A largely helical surface that mixes tyrosines and histidines with small polar and aliphatic side chains poses an awkward problem: a binder must cover the greasy parts without stranding the polar ones. This site, on a pectinesterase inhibitor from Corchorus olitorius, was approached with an antibody Fv. All structures and outcomes here came from prediction, and real binding may differ.

Target: MVCTQRYDNALYALNMTAIPAFDEKNYYEAYHAVSIAGHCATTCNDVCNEGGLTMFQQHNNEIYAFTSVVQSLLIKLVPADQL

Starting Fv: VH: EVQLVESGGNLVQPGGSLRLSCEVSGFTLSDYLMSWVRQAPGQGLEWLSIIDLTGDTSYAESVKDRFTISRPDSKNTLYLQMNSLRAEDTGTYFCARIEVFFFLYFDVWGQGTTVTVSS VL: DIQMTQSPSSLSASVGDRVTITCQASQDIDYDLNWYQQKPGKAPKLLIYGASTLQTGVSSKFSGSGSGTHFTLTISSLQPEDIATYYCQQSLKTPWSFGGGTKVEIK

This is the structural model for those sequences.
Amino acid sequence: MVCTQRYDNALYALNMTAIPAFDEKNYYEAYHAVSIAGHCATTCNDVCNEGGLTMFQQHNNEIYAFTSVVQSLLIKLVPADQL
Amino acid sequence: EVQLVESGGNLVQPGGSLRLSCEVSGFTLSDYLMSWVRQAPGQGLEWLSIIDLTGDTSYAESVKDRFTISRPDSKNTLYLQMNSLRAEDTGTYFCARIEVFFFLYFDVWGQGTTVTVSS
Amino acid sequence: DIQMTQSPSSLSASVGDRVTITCQASQDIDYDLNWYQQKPGKAPKLLIYGASTLQTGVSSKFSGSGSGTHFTLTISSLQPEDIATYYCQQSLKTPWSFGGGTKVEIK
């Protein structure tokens, strides 16, 4: 249940915030929405590990890796006065 | 081992200039966002400026147009050039490294260098 | 600009007490909130970033919670080494800003 909600939050941040913001060249909003998505994946991984449910760990790690790479590219597009 | 060491703090008169240095070791300076943060005696922390991965900069309004953050290529040193100093600029100046793990935060701080602006 | 309001400005508690410090943002800052500890005469030290993530090497007696505009730092069992001033800091938007600090003392 907690992992499902975290995935839904991550998907919302990516589809409904990050992609539209990027298309409008609002790179700060895109950057921050990707950060929220990565945070959601990280918190899901912690819950699953504590409960001994490691089968989701690979999916969480893939989302984490993807959002980390995307974030590292986006931060270079964000003007320093918007950080 | 990651270290930040500030230097250049001094007593200066109002209207004077001073350049602070932050020598880094244990990491490549240009791989990180960096900031200067100050603390007036007995007061809280005040963010002053940031330099990002592309060399772009931003400043707090209180120091804009008077202070300049820089990190020249091929040096392990971050600088803060302070011009037109005022009494309210008195305080301890910290350089801080900014880590990025989805959020931005100051993960490593120097011990600070003290600037006193008085007649 | 985003204003950060900490409360209380100071507190005094007994060894072993659970201590809670609050931080309020003037606008929604999502999870972009960090906590620092500063002992007298020393540099600040990161405790928590992203509202609730404990920095590596920091004691699990510290915990953070909240999102949006209301955040808390909790010290589960206060000890003499926890005497310090604690600052929250928003990193959502420059100019970045700190709360006014909470000075924690032992009775």
């Amino acid at each position: 249940m907690v992992c499902t909600q975290r995935y839904d939050n991550a998907l919302y941040a990516l589809n409904m915030t990050a992609i539209p913001a990027f298309d409008e060249k609002n790179y700060y909003e895109a950057y921050h929405a990707v950060s929220i998505a990565g945070h959601c994946a990280t918190t899901c991984n912690d819950v699953c590990n504590e409960g001994g449910l490691t089968m989701f760990q690979q999916h969480n790690n893939e989302i984490y890796a993807f959002t980390s790479v995307v974030q590292s590219l986006l931060i270079k597009l964000v003007p320093a006065d918007q950080l | 081992e990651v270290q930040l060491v500030e230097s250049g703090g001094n007593l200066v008169q109002p209207g004077g200039s001073l350049r602070l240095s932050c020598e880094v070791s244990g990491f490549t300076l240009s791989d990180y966002l960096m900031s200067w943060v100050r603390q007036a005696p007995g007061q809280g922390l005040e963010w002053l400026s940031i330099i990002d991965l592309t060399g772009d900069t931003s400043y707090a309004e209180s120091v804009k147009d008077r202070f300049t953050i820089s990190r020249p290529d091929s040096k392990n040193t971050l600088y803060l050039q302070m011009n037109s100093l005022r009494a309210e600029d008195t305080g301890t100046y910290f350089c801080a490294r900014i880590e990025v793990f989805f959020f931005l935060y100051f993960d490593v701080w120097g011990q600070g260098t003290t600037v006193t602006v008085s007649s | 600009d985003i204003q950060m309001t900490q409360s209380p400005s100071s507190l005094s508690a007994s060894v072993g007490d659970r201590v809670t410090i609050t931080c309020q943002a003037s606008q929604d800052i999502d999870y972009d909130l960090n906590w620092y500890q500063q002992k007298p005469g020393k540099a600040p030290k990161l405790l928590i970033y992203g509202a609730s993530t404990l920095q590596t090497g920091v004691s699990s007696k510290f915990s953070g919670s909240g999102s949006g505009t209301h955040f808390t730092l909790t010290i589960s069992s206060l000890q003499p080494e926890d005497i310090a001033t604690y600052y929250c800091q928003q990193s959502l938007k420059t100019p970045w800003s700190f709360g006014g600090g909470t000075k924690v003392e032992i009775k």

Numbering runs sequentially along each chain. Binder residues and edits carry VH or VL; unlabelled residues are the target's.

The first variant combined VH F102D and VL G50D. In CDR-H3, VH Phe102 had packed against Ser35, Gly38, Tyr64, Thr67 and Ser68, while VL Gly50 grazed Hisopen39. The variant was predicted to bind far more weakly than the starting design, and could not be placed reliably. Putting a carboxylate where a ring had nestled between helices was probably costly.

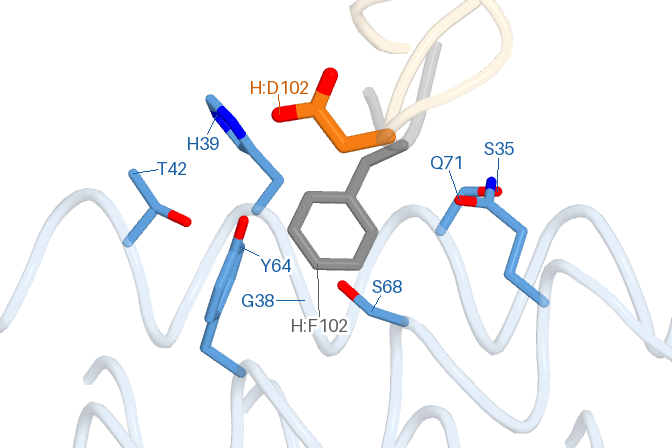
VH F102D, overlaid on the earlier pose near Ser35, Tyr64 and Gln71, with the old side chain gray, the new one orange and target residues blue. Here and below, any dashes link polar atoms that lie close in one sampled model; the text follows the consensus of the predictions, so the two can differ.

VL Y31L and VL L92P replaced a tyrosine lying against His39 and a leucine that touched His32 and hydrogen-bonded through its backbone to Tyr28. They left the predicted hold looser, with no dependable pose. Proline may have distorted that backbone, though losing the ring could also have mattered.

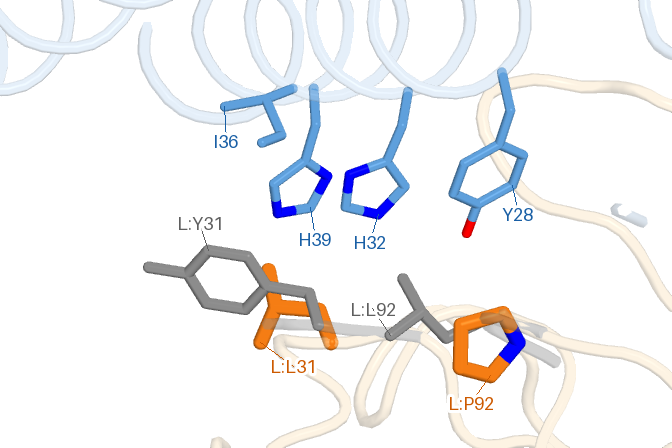
VL L92P and VL Y31L beside Tyr28, His32 and His39.

VH F102Q and VH F103S altered the ring against Tyr64 and its neighbour against His39. The modelled grip loosened greatly, and the pose was again uncertain. Two small or flexible polar side chains presumably could not replace so much nonpolar surface.

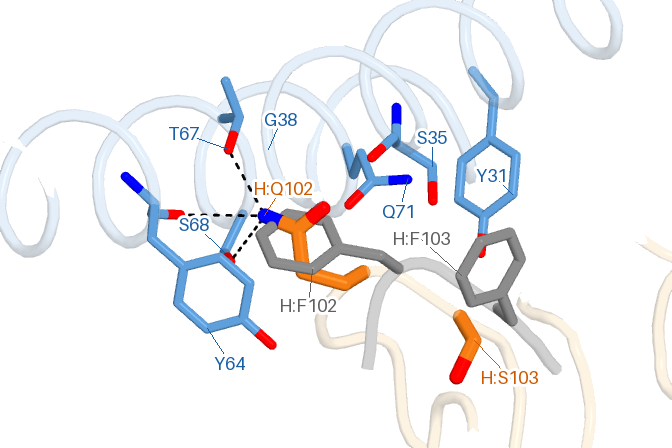
VH F102Q and VH F103S near Ser35, Tyr64 and Gln71.

Next came VH D52T and VL T94L. VH Asp52 had only brushed Val78, Ala80 and Leu83; VL Thr94 had bonded to the backbones of Asp81 and Leu83. This pair was expected to come out ahead, and became the working design. VH Thr52 packed on Ala80, and VL Leu94 kept the packing and main-chain bond with Leu83. Less polar groups plausibly suited this aliphatic tail.

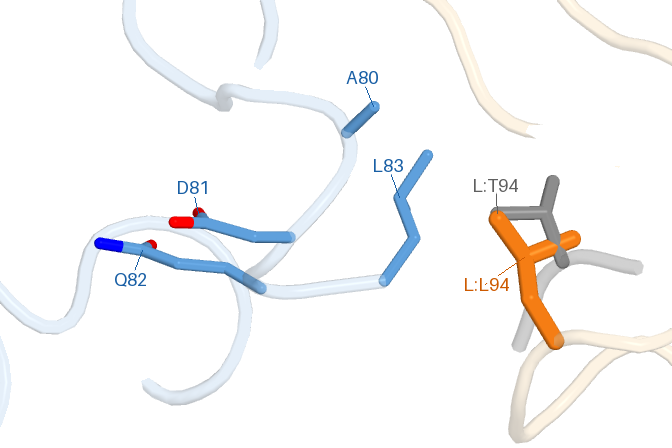
VL T94L beside Ala80, Asp81 and Leu83.

VH F102I and VL L92T changed the ring between the helices and the leucine on His32. The predicted interface was worse than the working design's. VH Ile102 still reached Ser35 and Tyr64 but lost Gly38, Thr67 and Ser68, and VL Thr92 lost His32. Hydrophobicity alone seemed insufficient at VH 102.

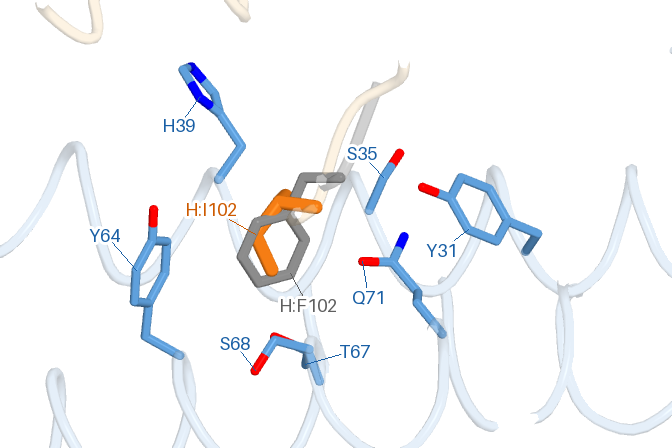
VH F102I among Ser35, Tyr64 and Gln71.

VH V100L and VL S52D followed. VH Val100 had touched Ile75 and made a backbone bond to Tyr31; VL Ser52 scarcely reached His39. Predicted binding improved, and both edits were kept. VH Leu100 added packing on Tyr31 and Gln71, while VL Asp52 hydrogen-bonded to His39. Extra reach and a good acceptor for the imidazole could each have helped.

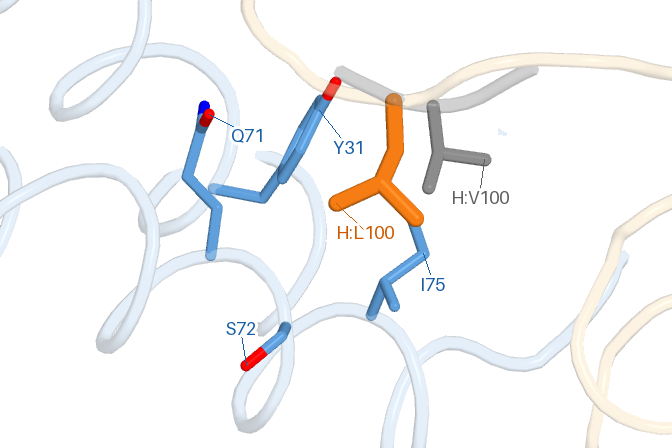
VH V100L near Tyr31, Gln71 and Ile75.

VH F103N and VL Y31I exchanged two rings on His39, the first of which now also covered His32, Ser35 and Ile36. This variant was a weaker binder in the model. VL Ile31 still met His39, but VH Asn103 retained only a backbone bond to Tyr31, suggesting that the lost phenyl packing was responsible.

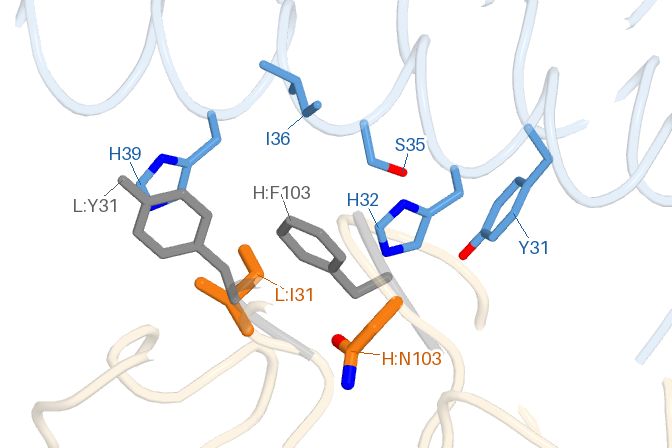
VH F103N and VL Y31I facing His32, Ser35, Ile36 and His39.

VL D30S and VL L94Q replaced residues resting on His32 and Ile36, and on Leu83, respectively. They left the computed hold about as it was, and were not retained. VL Ser30 barely reached its partners, whereas VL Gln94 added bonds to the Ala80 and Leu83 backbones. Either the changes offset each other or neither mattered much.

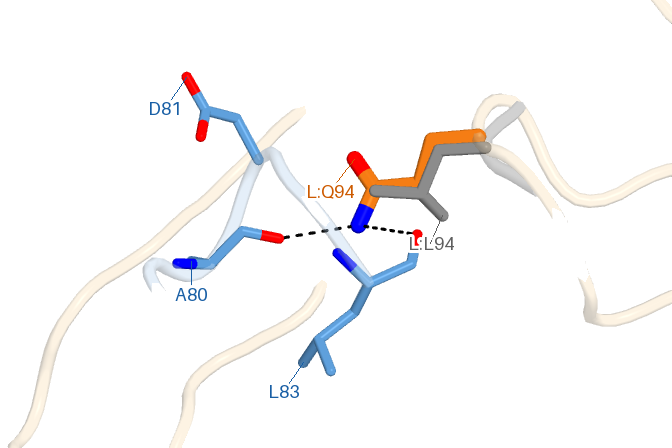
VL L94Q beside Ala80, Asp81 and Leu83.

In CDR-H2, VH T52S and VH S58T changed one residue packed on Ala80 and another just skimming it. The predicted grip loosened. Both contacts with Ala80 looked much the same, so the local picture explained little, although VH Leu33 and VH Leu100 lost packing elsewhere.

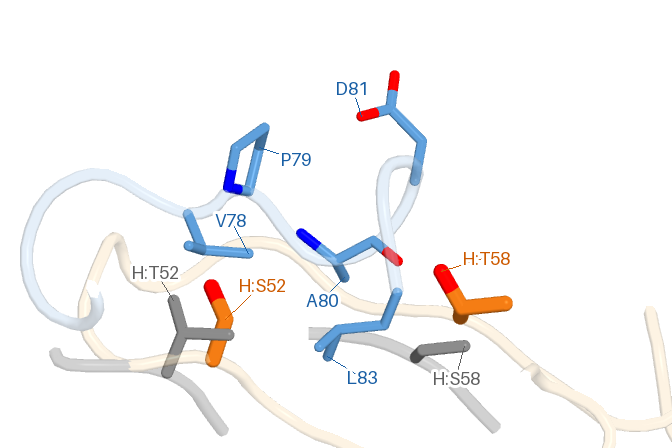
VH T52S and VH S58T near Pro79, Ala80 and Asp81.

VH T57F and VL D30Q involved a threonine hardly touching Ala80 and the aspartate on His32 and Ile36. The pair was expected to finish level with the working design, which stayed unchanged. Both new side chains made only glancing contact, as one would expect at a tolerant rim.

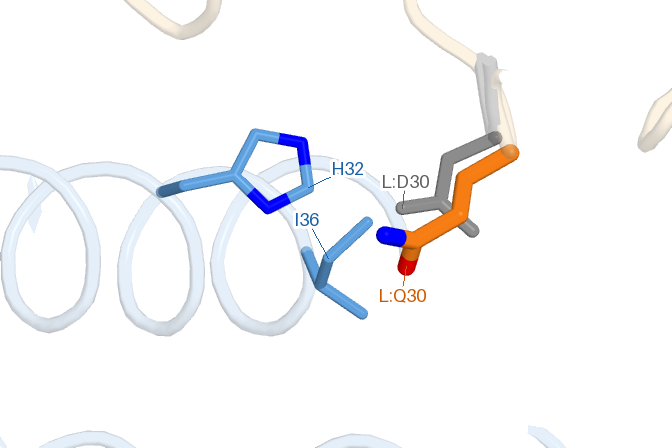
VL D30Q beside His32 and Ile36.

VH F101Y and VH F102H altered adjacent rings, the first on Ser68, Gln71 and Ser72, the second spanning Ser35 to Tyr64. The predicted interface was better, and this became the working design. VH Tyr101 gained a backbone bond to Tyr31; VH His102 packed only on Tyr64 but made a backbone bond to Gln71. VH Leu104 now reached Tyr28, and framework VL Tyr49 bonded to Tyr64. More polar rings may have seated the loop better against these polar helices.

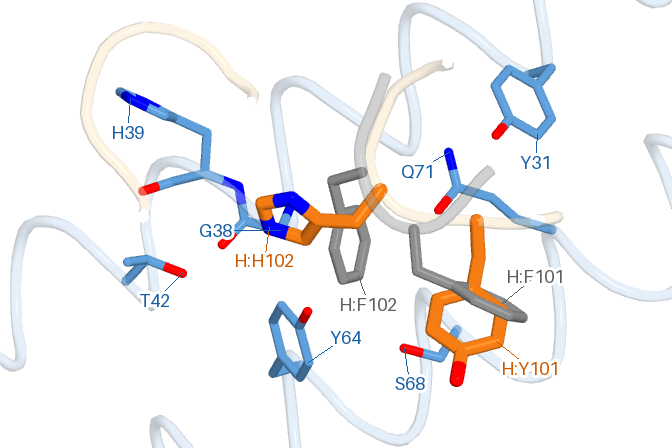
VH F101Y and VH F102H near Tyr31, Tyr64, Ser68 and Gln71.

VH L104I and VL D52P changed the leucine on Tyr28 and Tyr31 and the aspartate bonded to His39. Predicted binding suffered badly. VH Ile104 kept both tyrosine contacts, whereas VL Pro52 lost the hydrogen bond and nearly all contact, making the proline the likelier cause.

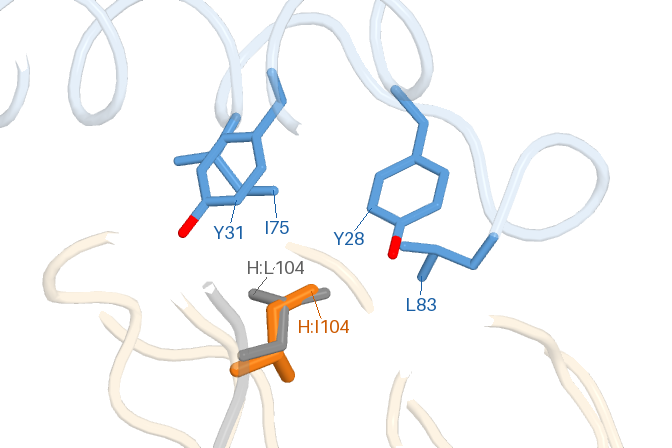
VH L104I beside Tyr28 and Tyr31.

VH H102F and VL L94T restored starting residues in place of the histidine on Tyr64 and the leucine on Leu83. The variant was modelled as the weaker binder. Both partners remained in contact, and new hydrogen bonds even appeared, but VH Tyr101 lost its bond to Tyr31. Loop seating may have mattered, though neither reversion was isolated.

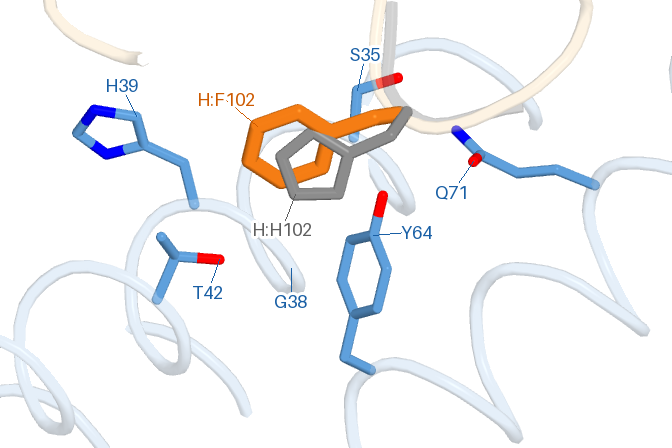
VH H102F near Ser35, Gly38, Tyr64 and Gln71.

VH L33K and VH T54Y replaced side chains packed on Ile75 and Leu77. They left the predicted hold far looser, without a trustworthy pose. A charge against isoleucine, or a bulky ring crowding the helix end, could account for that.

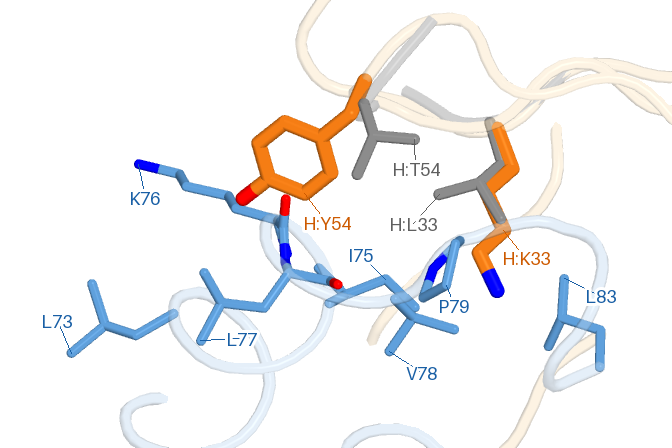
VH T54Y and VH L33K, overlaid on the earlier pose near Ile75, Lys76 and Leu77.

VH D56R came with VL Y49Q. VH Asp56 had packed on Pro79 and Ala80 and bonded to the Ala80 backbone, close to the like charge of Asp81; VL Tyr49 had bonded to Tyr64. The computed grip loosened sharply. VH Arg56 only grazed Ala80 and formed no salt bridge, and VL Gln49 had no stable partner. Losing those hydrogen bonds apparently outweighed any electrostatic relief.

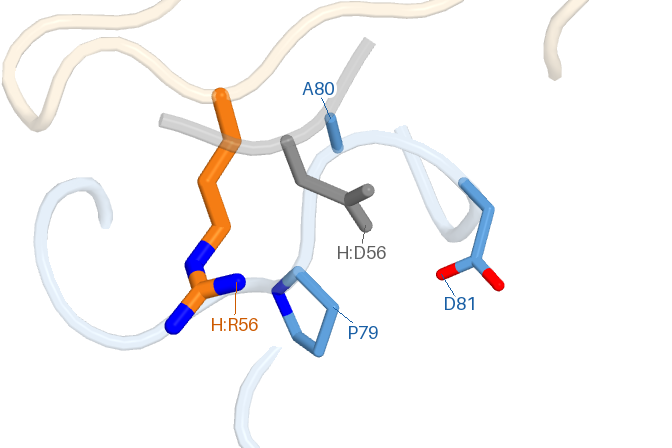
VH D56R near Pro79, Ala80 and Asp81.

VH Y101N and VL Y31F changed the tyrosine on Ser68 and Gln71 and the one on His39. This pair was expected to fall far behind. VL Phe31 stayed on His39, while VH Asn101 traded its packing and the bond to Tyr31 for a bond to Tyr64, probably a poor exchange.

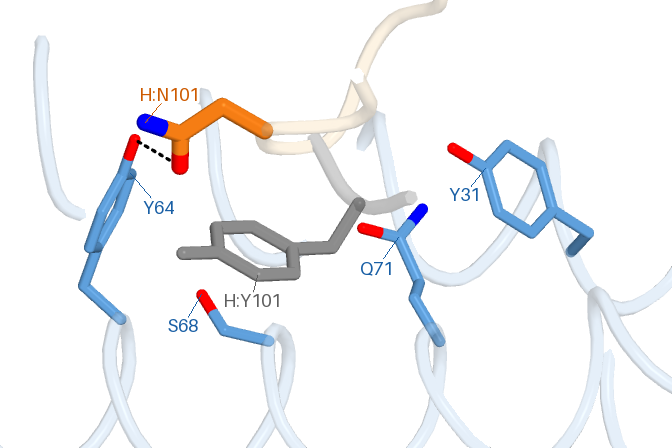
VH Y101N among Tyr31, Tyr64, Ser68 and Gln71.

The best design therefore carried VH D52T, V100L, F101Y and F102H, with VL S52D and T94L. It was predicted to bind far better than the start, in a confidently modelled pose.

Final Fv: VH: EVQLVESGGNLVQPGGSLRLSCEVSGFTLSDYLMSWVRQAPGQGLEWLSIITLTGDTSYAESVKDRFTISRPDSKNTLYLQMNSLRAEDTGTYFCARIELYHFLYFDVWGQGTTVTVSS VL: DIQMTQSPSSLSASVGDRVTITCQASQDIDYDLNWYQQKPGKAPKLLIYGADTLQTGVSSKFSGSGSGTHFTLTISSLQPEDIATYYCQQSLKLPWSFGGGTKVEIK

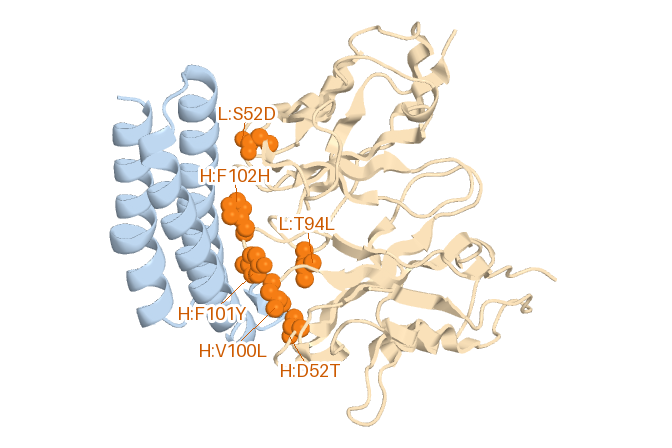
The final complex, with the target pale blue, the binder pale orange and side chains differing from the start as orange spheres.

Because edits came in pairs, individual preferences remained inferences. The predictions favored a bulky CDR-H3 across the helices: leucine at VH 100 for Ile75, tyrosine at VH 101 for Ser68 and Gln71, a ring such as histidine at VH 102 for Tyr64, and phenylalanine at VH 103 for Ser35, Ile36 and His39. Around it they favored hydrogen-bond partners for His39 and Tyr64, from VL Asp52 and VL Tyr49, with VL Tyr31 kept on His39 and VL Leu92 on His32. Toward the target's tail, the preferred set was VH Leu33, Thr52 and Asp56 with VL Leu94, while VL 30 and VH 57 appeared tolerant. The predictions argued against nonaromatic replacements for the CDR-H3 rings, prolines at VL 52 or VL 92, and positive charges at VH 33 or VH 56.